# Fitting a minibinder to 6-carboxy-5,6,7,8-tetrahydropterin synthase

How can a small protein grip a surface that mixes a β-strand's backbone, greasy side chains and charged groups, when every polar atom it buries needs a partner to replace water? That is the problem at this site on 6-carboxy-5,6,7,8-tetrahydropterin synthase from Bdellovibrionales. All structures and binding effects here are computed, and none is measured.

Target sequence: MILTLKQNFSSAHLYYQPQWSDEENLKHFGRCFTEHGHGHNYTLEVGFHIADEDLQVKGEQYKALLQNLCNKLDHEHLNFVIPEFKTTIPTTENIALYFLKKLKETLSEKDLHHIRLYEMKDLWTEIRL

Starting binder: QAFRPDDNDPAEIILVVGGLEIIHRMPERQLPRRLAIVEALAEEARREKGEEARIRIRRYRRQ

Predicted structure:
Amino acid sequence: MILTLKQNFSSAHLYYQPQWSDEENLKHFGRCFTEHGHGHNYTLEVGFHIADEDLQVKGEQYKALLQNLCNKLDHEHLNFVIPEFKTTIPTTENIALYFLKKLKETLSEKDLHHIRLYEMKDLWTEIRL
Amino acid sequence: QAFRPDDNDPAEIILVVGGLEIIHRMPERQLPRRLAIVEALAEEARREKGEEARIRIRRYRRQ
């Protein structure tokens, strides 16, 4: 079966290429380029492949895993707390890939069905495995 | 002229890279800006990881 879990978190980010001038950054990123960043209310959704007999034990494990990952980002500035985002733009796509990387430290790809990161109800990125 | 439903209709950019399918959902009006970002990601994957990357666009009004 597929167990789908959701976790909310709120984080700020800045779209910035350090090798570009401020003019080039403003031209490409517009409002997403500010020296102060801006915030979003994200929802992380993860689908897990799980056997029915494992649901109670592993379900709680997976819930705790998502809570831990999201809590580390909640009320944080992504460019500062995620080392990769000092040089990589924290787009919705790259944040979703970050979550895939973190989940794979504990789980295999075969345990994962999908990862979806909502920036808004109608704006999201999904990684299908 | 009044906004056509196309501006608010869902659009998807589908990036296939590194054995993954990455689907980006947004309103049609945001598609040009989002596509530029996805194209940059695809180019980075090709250059830095030697991966093939393919981009498709899916629109729901063109049935």
């Amino acid at each position: 079966m597929i167990l789908t879990l959701k976790q909310n978190f709120s984080s700020a980010h800045l779209y910035y290429q350090p090798q570009w001038s401020d003019e080039e950054n403003l031209k490409h990123f517009g409002r997403c380029f500010t020296e102060h960043g801006h915030g979003h209310n994200y929802t992380l959704e993860v689908g897990f492949h799980i056997a029915d007999e494992d649901l109670q034990v592993k379900g709680e494990q997976y819930k705790a895993l998502l809570q831990n990952l999201c809590n580390k980002l909640d009320h944080e500035h992504l460019n500062f707390v995620i080392p990769e985002f000092k040089t990589t733009i924290p787009t919705t796509e790259n944040i979703a890939l970050y979550f895939l990387k973190k989940l794979k430290e504990t789980l295999s790809e075969k345990d994962l069905h999908h990862i979806r990161l909502y920036e808004m109800k109608d704006l999201w990125t999904e990684i299908r495995l | 002229q009044a906004f056509r439903p196309d501006d608010n209709d869902p659009a998807e950019i589908i990036l296939v890279v590194g054995g993954l399918e990455i689907i980006h959902r947004m309103p049609e009006r945001q598609l040009p800006r989002r596509l530029a970002i996805v194209e940059a990601l695809a180019e980075e994957a090709r250059r830095e990881k030697g991966e093939e990357a393919r981009i498709r666009i899916r629109r729901y009004r063109r049935q």

The 63-residue binder lays its second strand alongside the target strand running from Trp124 to Arg128, and its first helix also reaches the target. Every swap is in the binder, and each trial is compared with the working design, the best so far.

## Trial 1: Glu12 to Leu, Leu20 to Ile, Arg25 to His

Q: First-strand Glu12 grazes target Trp124. On the second strand, Leu20 rests against target Ile127 and Leu129, while Arg25 packs and pairs backbones with Trp124. Is this variant a weaker or stronger partner?

A: Apparently neither, by prediction, so the working design stays. His25 adds hydrogen bonds to target Asp122 and Trp124, but Leu12 loses touch, Ile20 makes only glancing contact, and binder Arg34 loses its salt bridge to target Glu93. Gains and losses may cancel.

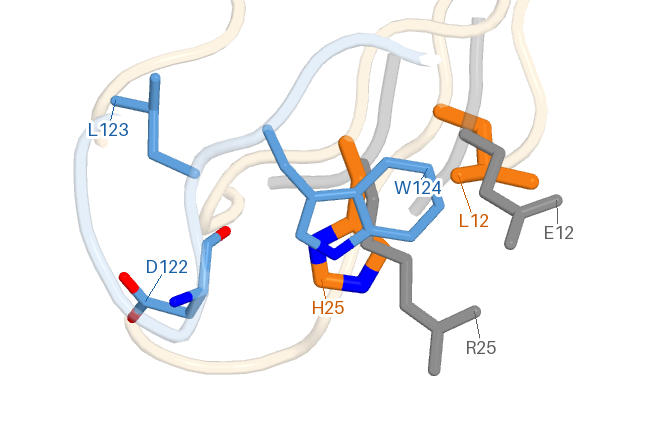
Arg25 to His and Glu12 to Leu near target Asp122 and Trp124, with old side chains gray, new ones orange and target residues blue. Only one of the repeated predictions is pictured each time, with dashes for its possible hydrogen bonds; the description keeps to bonds found in a majority of the models.

## Trial 2: Leu20 to Gln, Ile22 to Leu, His24 to Phe

Q: Along the second strand, Leu20 and Ile22 share target Ile127, and His24 hydrogen-bonds to target Glu93. Should this variant bind worse than the working design?

A: Yes, it is predicted to bind worse and is dropped. Gln20 trades greasy packing for a hydrogen bond to target Glu109, and Leu22 only skims the target. Phe24 lies against Glu93 but cannot hydrogen-bond to it. Any of these could contribute.

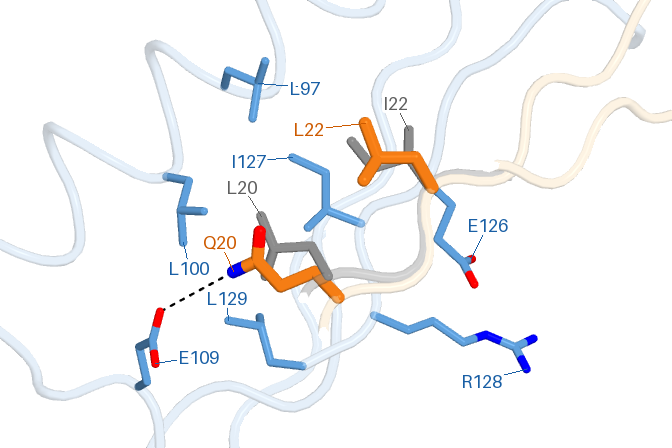
Leu20 to Gln and Ile22 to Leu near target Glu109, Ile127 and Leu129.

## Trial 3: Val17 to Ile

Q: Val17, on the first strand, has no lasting target contact. Would this variant outcompete the working design?

A: Plausibly not; the predictions are evenly matched, so Val17 stays. Ile17 also misses the target, which probably explains the tie.

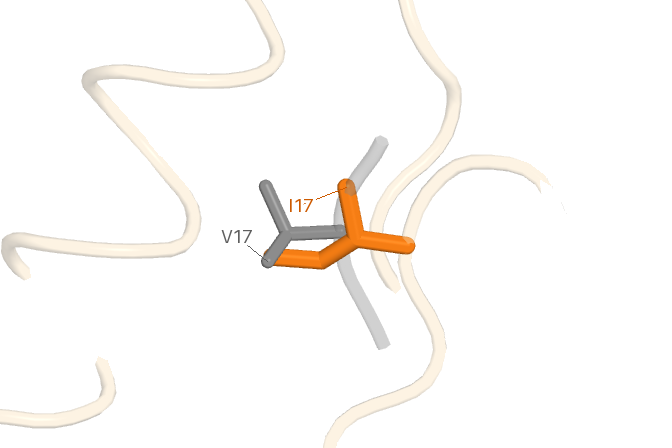
Val17 to Ile, with no target residue close enough to draw.

## Trial 4: His24 to Arg

Q: His24 sits against target Glu93 and hydrogen-bonds to it. Is this variant a weaker or stronger partner?

A: Far stronger in prediction, and it becomes the working design. Arg24 forms salt bridges with target Glu93 and Glu119, and hydrogen-bonds to Thr125 and the Trp124 backbone. Binder Arg25 gains a bridge to target Asp122, while binder Arg34 gives up its bridge to Glu93. Arginine's reach and dependable positive charge likely let it serve both glutamates, as the shorter, often neutral histidine cannot.

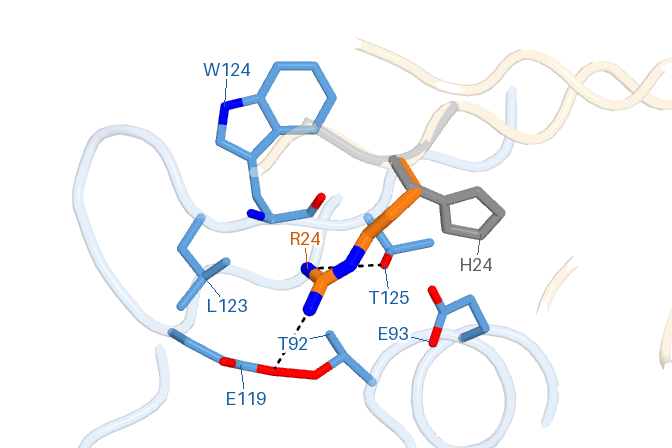
His24 to Arg among target Glu93, Glu119, Trp124 and Thr125.

## Trial 5: Leu20 to Trp, Ile22 to Lys, Ile37 to Leu

Q: Leu20 contacts target Ile127 and Leu129, Ile22 now brushes target Leu97 and the neighbouring strand, and helical Ile37 meets target Thr91. Should this variant bind worse?

A: Yes, far worse by prediction, and it is discarded. No reliable bound arrangement emerges. Tryptophan's bulk or lysine's charge may disturb the greasy patch, but the swaps cannot be separated.

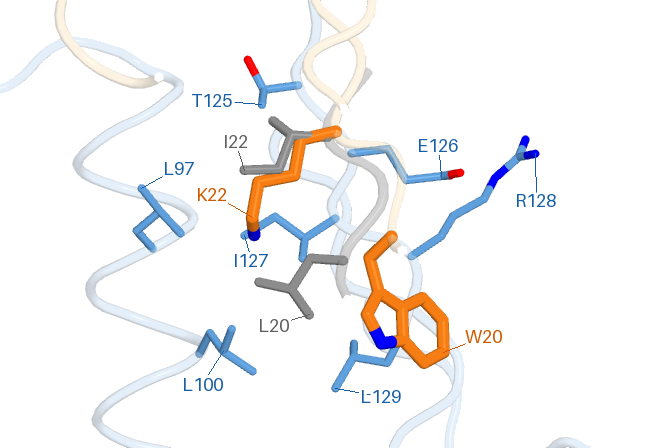
Leu20 to Trp and Ile22 to Lys, laid onto the earlier design's pose, near target Leu97, Ile127 and Leu129.

## Trial 6: Ile22 to Trp, Arg24 to Gln, Arg25 to Phe

Q: Ile22 lightly touches target Leu97, Arg24 bridges target Glu93 and Glu119, and Arg25 bridges target Asp122. Would this variant outcompete the working design?

A: No, it is predicted to lose badly, and the working design stays. Its placement on the target is uncertain. Removing both positive charges is a plausible cause, and Trp22 may add crowding.

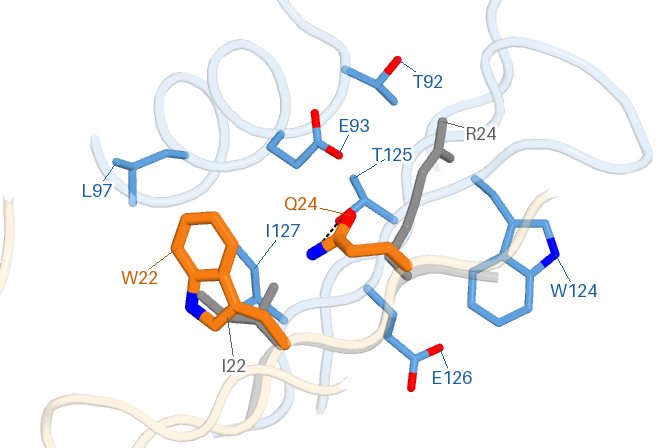
Arg24 to Gln and Ile22 to Trp near target Glu93, Leu97 and Thr125.

## Trial 7: Gln30 to Phe

Q: Gln30, in the first helix, just reaches target Leu123. Is this variant a weaker or stronger partner?

A: Neither, the prediction suggests, so Gln30 stays. Phe30 settles against Leu123, a natural hydrophobic pairing, but binder Arg24 loses its packing against target Thr125. The small gain may be offset.

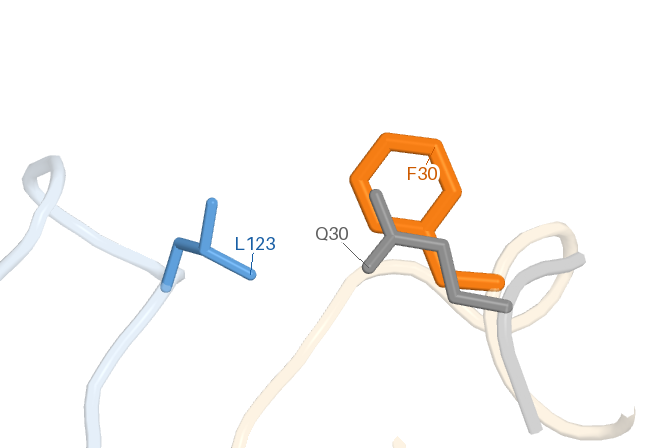
Gln30 to Phe beside target Leu123.

## Trial 8: Ile37 to Arg

Q: Ile37 leans from the first helix onto target Thr91. Should this variant bind worse?

A: No, predicted binding is about the same, and Ile37 stays. Arg37 lies against target Tyr15 instead and forms no salt bridge, apparently exchanging one modest contact for another.

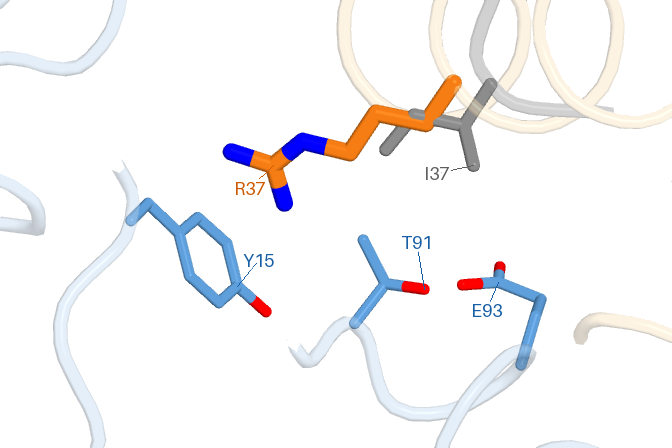
Ile37 to Arg near target Tyr15, Thr91 and Glu93.

## Trial 9: Glu21 to Gln, Arg24 to His, Arg25 to Glu

Q: Glu21 pairs backbones with target Arg128, while Arg24 and Arg25 bridge target Glu93, Glu119 and Asp122. Would this variant outcompete the working design?

A: No, it is expected to lose heavily and is set aside. Backbone pairing survives, and His24 hydrogen-bonds to target Glu93 and Thr125, but the arginines' salt bridges are gone. Undoing trial 4 probably explains much of the loss, and Glu25 may also repel Asp122.

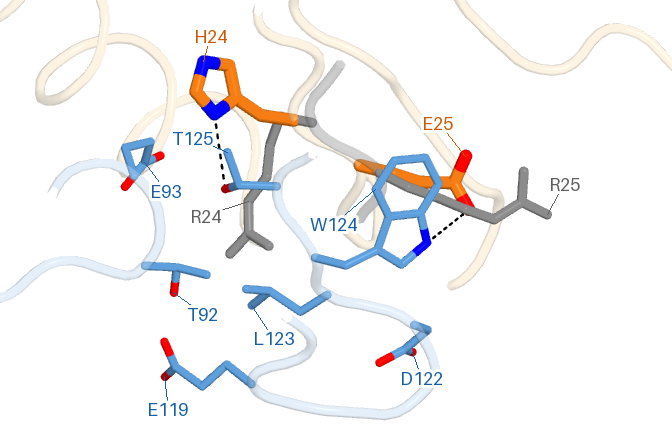
Arg24 to His and Arg25 to Glu near target Glu93, Glu119 and Asp122.

## Trial 10: Ile22 to Arg, Arg24 to Phe, Arg34 to Lys

Q: Ile22 skims target Leu97, Arg24 holds both target glutamates, and helical Arg34 grazes target Tyr15, Glu119 and Leu123. Is this variant a weaker or stronger partner?

A: Much weaker in prediction, so it is dropped. No dependable complex is modelled. Net charge is unchanged, which hints that where the arginine sits matters, though no swap is isolated.

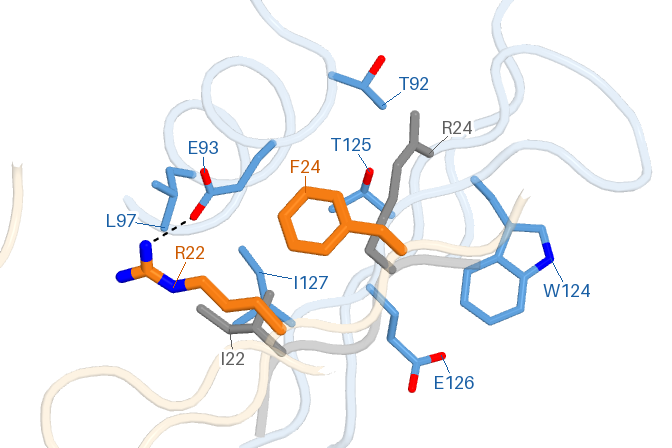
Arg24 to Phe and Ile22 to Arg near target Glu93, Leu97 and Thr125.

## Trial 11: Glu12 to Pro, Glu21 to Asp, Gln30 to Asn

Q: Glu12 and Gln30 lightly touch target Trp124 and Leu123, respectively, and Glu21 pairs backbones with target Arg128. Should this variant bind worse?

A: Yes, it is predicted to bind far worse, and is not kept. The binder finds no convincing position. Proline and aspartate both suit β-strands poorly, so the binder's own sheet may suffer.

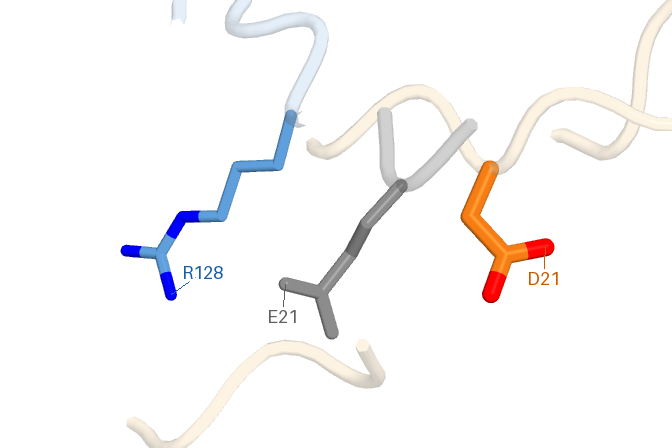
Glu21 to Asp beside target Arg128.

## Trial 12: Val16 to Ala, Met26 to Ala, Val38 to Leu

Q: First-strand Val16 has no steady target contact, second-strand Met26 brushes target Asp122 and Leu123, and helical Val38 brushes target Glu93. Would this variant outcompete the working design?

A: Yes, it is predicted to win, and all three swaps join the working design. The new residues touch much the same things as the old. Elsewhere, binder Ile37 gains target Glu93 and binder Leu20 loses target Ile127. These contacts do not explain the improvement, and no single swap can be credited.

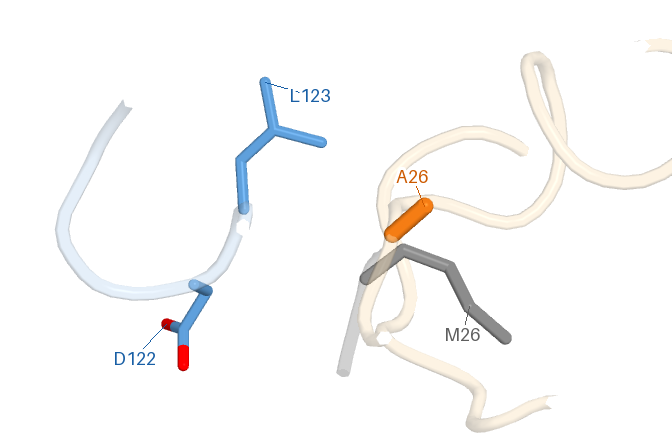
Met26 to Ala near target Asp122 and Leu123.

## Trial 13: Ile37 to Arg

Q: Ile37 now rests against both Thr91 and Glu93 of the target. Is this variant a weaker or stronger partner?

A: Apparently neither, by prediction, so Ile37 remains. Arg37 again goes to target Tyr15 without bridging Glu93. Merely being near an acid seems insufficient for an arginine to help.

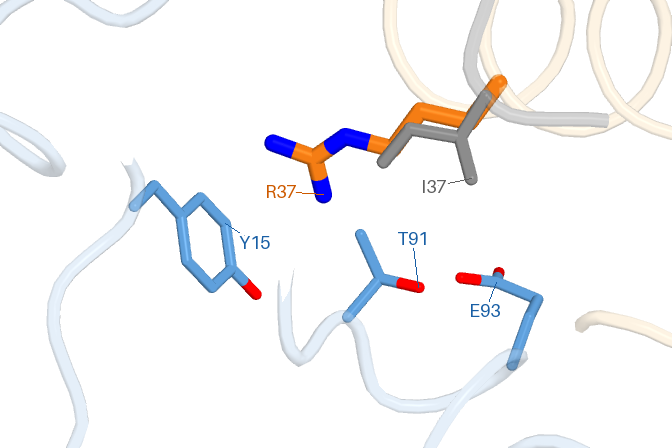
Ile37 to Arg with target Tyr15, Thr91 and Glu93.

## Trial 14: Ile22 to Val, Arg24 to Tyr, Leu41 to Ser

Q: Ile22 and helical Leu41 both press against target Leu97, Leu41 also meets target Glu93, and Arg24 bridges the glutamates. Should this variant bind worse?

A: Yes, far worse in prediction, and it is discarded. No trustworthy binding mode appears. Tyrosine lacks the charge, while the smaller valine and serine may leave Leu97 less covered.

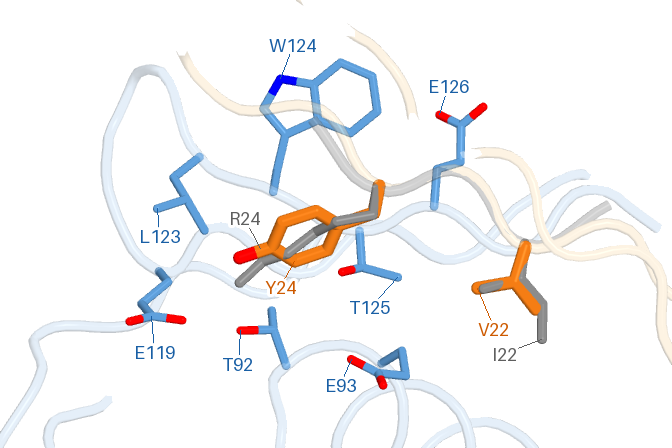
Arg24 to Tyr and Ile22 to Val near target Glu93, Glu119 and Thr125.

## Trial 15: Leu20 to Ile, Arg33 to Glu, Gln63 to Asn

Q: Leu20 touches target Leu129, whereas helical Arg33 and terminal Gln63 make no lasting target contact. Would this variant outcompete the working design?

A: Plausibly not; they look evenly matched in prediction, so nothing is carried forward. Ile20 keeps the Leu129 contact. Glu33 and Asn63 stay clear of the target, which may be why even a charge reversal is tolerated.

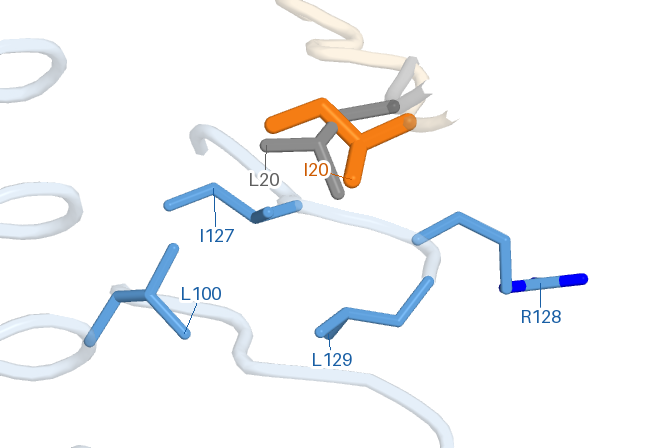
Leu20 to Ile near target Ile127 and Leu129.

## Trial 16: Glu44 to Arg

Q: Glu44, in the first helix, has no steady partner on the target. Is this variant a weaker or stronger partner?

A: The prediction suggests neither, so Glu44 stays. Arg44 only grazes target Thr88, and binder Leu20 regains target Ile127. Position 44 seems too peripheral for its charge to matter much.

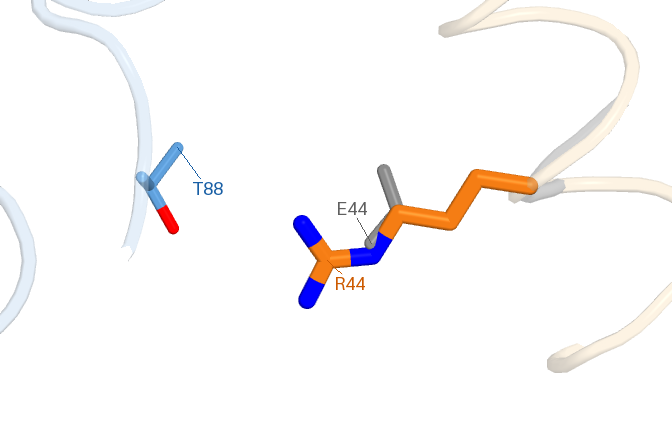
Glu44 to Arg beside target Thr88.

## Trial 17: Arg24 to Tyr

Q: Arg24 bridges target Glu93 and Glu119 and hydrogen-bonds to Trp124 and Thr125. Should this variant bind worse?

A: Yes, it is predicted to bind far worse, so Arg24 stays. This swap alone leaves the complex without a reliable arrangement, and could account for trial 14. A neutral, rigid ring probably cannot replace arginine's charge and spread of hydrogen-bond donors.

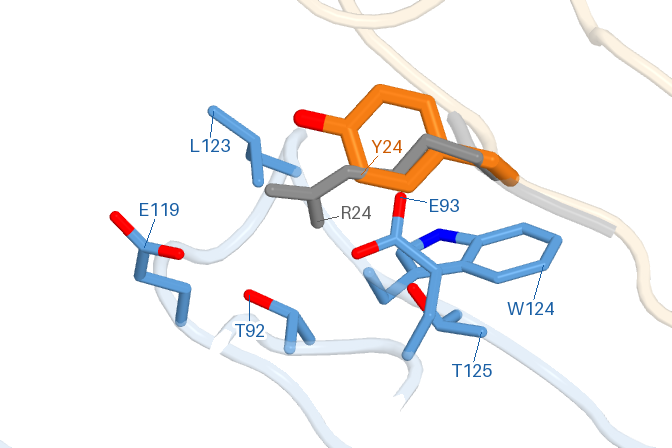
Arg24 to Tyr among target Glu93, Glu119, Trp124 and Thr125.

## Trial 18: Glu12 to Asn, Leu20 to Ile, Ile23 to Met

Q: Glu12 grazes target Trp124, Leu20 meets target Leu129, and second-strand Ile23 packs against Trp124 while pairing backbones with target Glu126. Would this variant outcompete the working design?

A: No, it is predicted to lose by a wide margin and is dropped. Met23 keeps the backbone pairing but leaves Trp124 for Glu126 and Arg128, Asn12 loses touch, and binder Arg25 loses its bridge to target Asp122. Ile20 keeps its contact and was tolerated earlier, so suspicion falls on Met23 or Asn12.

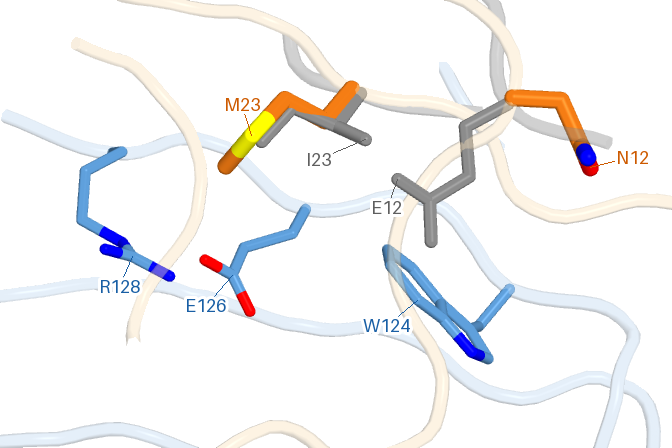
Ile23 to Met and Glu12 to Asn near target Trp124, Glu126 and Arg128.

## The resulting design

The best design comes from trial 12 and carries His24 to Arg, Val16 to Ala, Met26 to Ala and Val38 to Leu. Its interface is confidently modelled, and its predicted binding is far better than the starting binder's.

Final binder: QAFRPDDNDPAEIILAVGGLEIIRRAPERQLPRRLAILEALAEEARREKGEEARIRIRRYRRQ

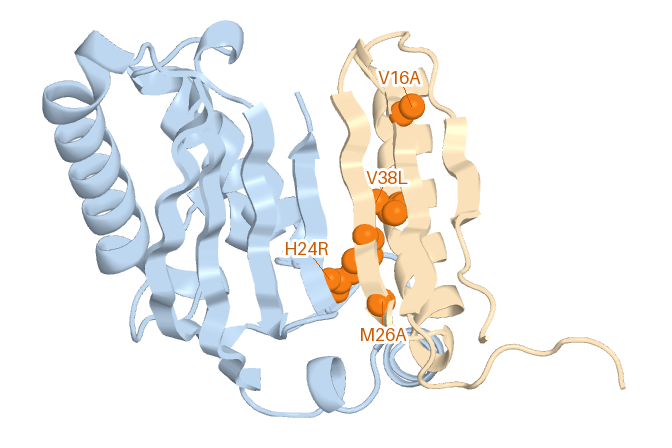
The whole final complex, with the target pale blue, the binder pale orange and side chains that differ from the start as orange spheres.

## What this target wants

The predictions favor a binder strand that pairs its backbone, at positions 21, 23 and 25, with target Arg128, Glu126 and Trp124. Above all, they favor arginine at binder position 24, bridging target Glu93 and Glu119; every replacement tried fares much worse. Arg25 adds a bridge to target Asp122, though its own worth is never isolated.

Around this charged centre, the favored design uses medium-sized hydrophobic side chains: Leu20 or Ile20 on target Leu129, Ile22 and Leu41 on target Leu97, and Ile23 on target Trp124. Binder Ile37 meets target Thr91 and Glu93, but arginine does about as well there.

The predictions argue against losing Arg24 and, less certainly because these swaps come in groups, against bulky or charged residues at positions 20 and 22, an acid at 25, and poor strand formers in the sheet. Extra bulk or charge at the rim brings no predicted gain.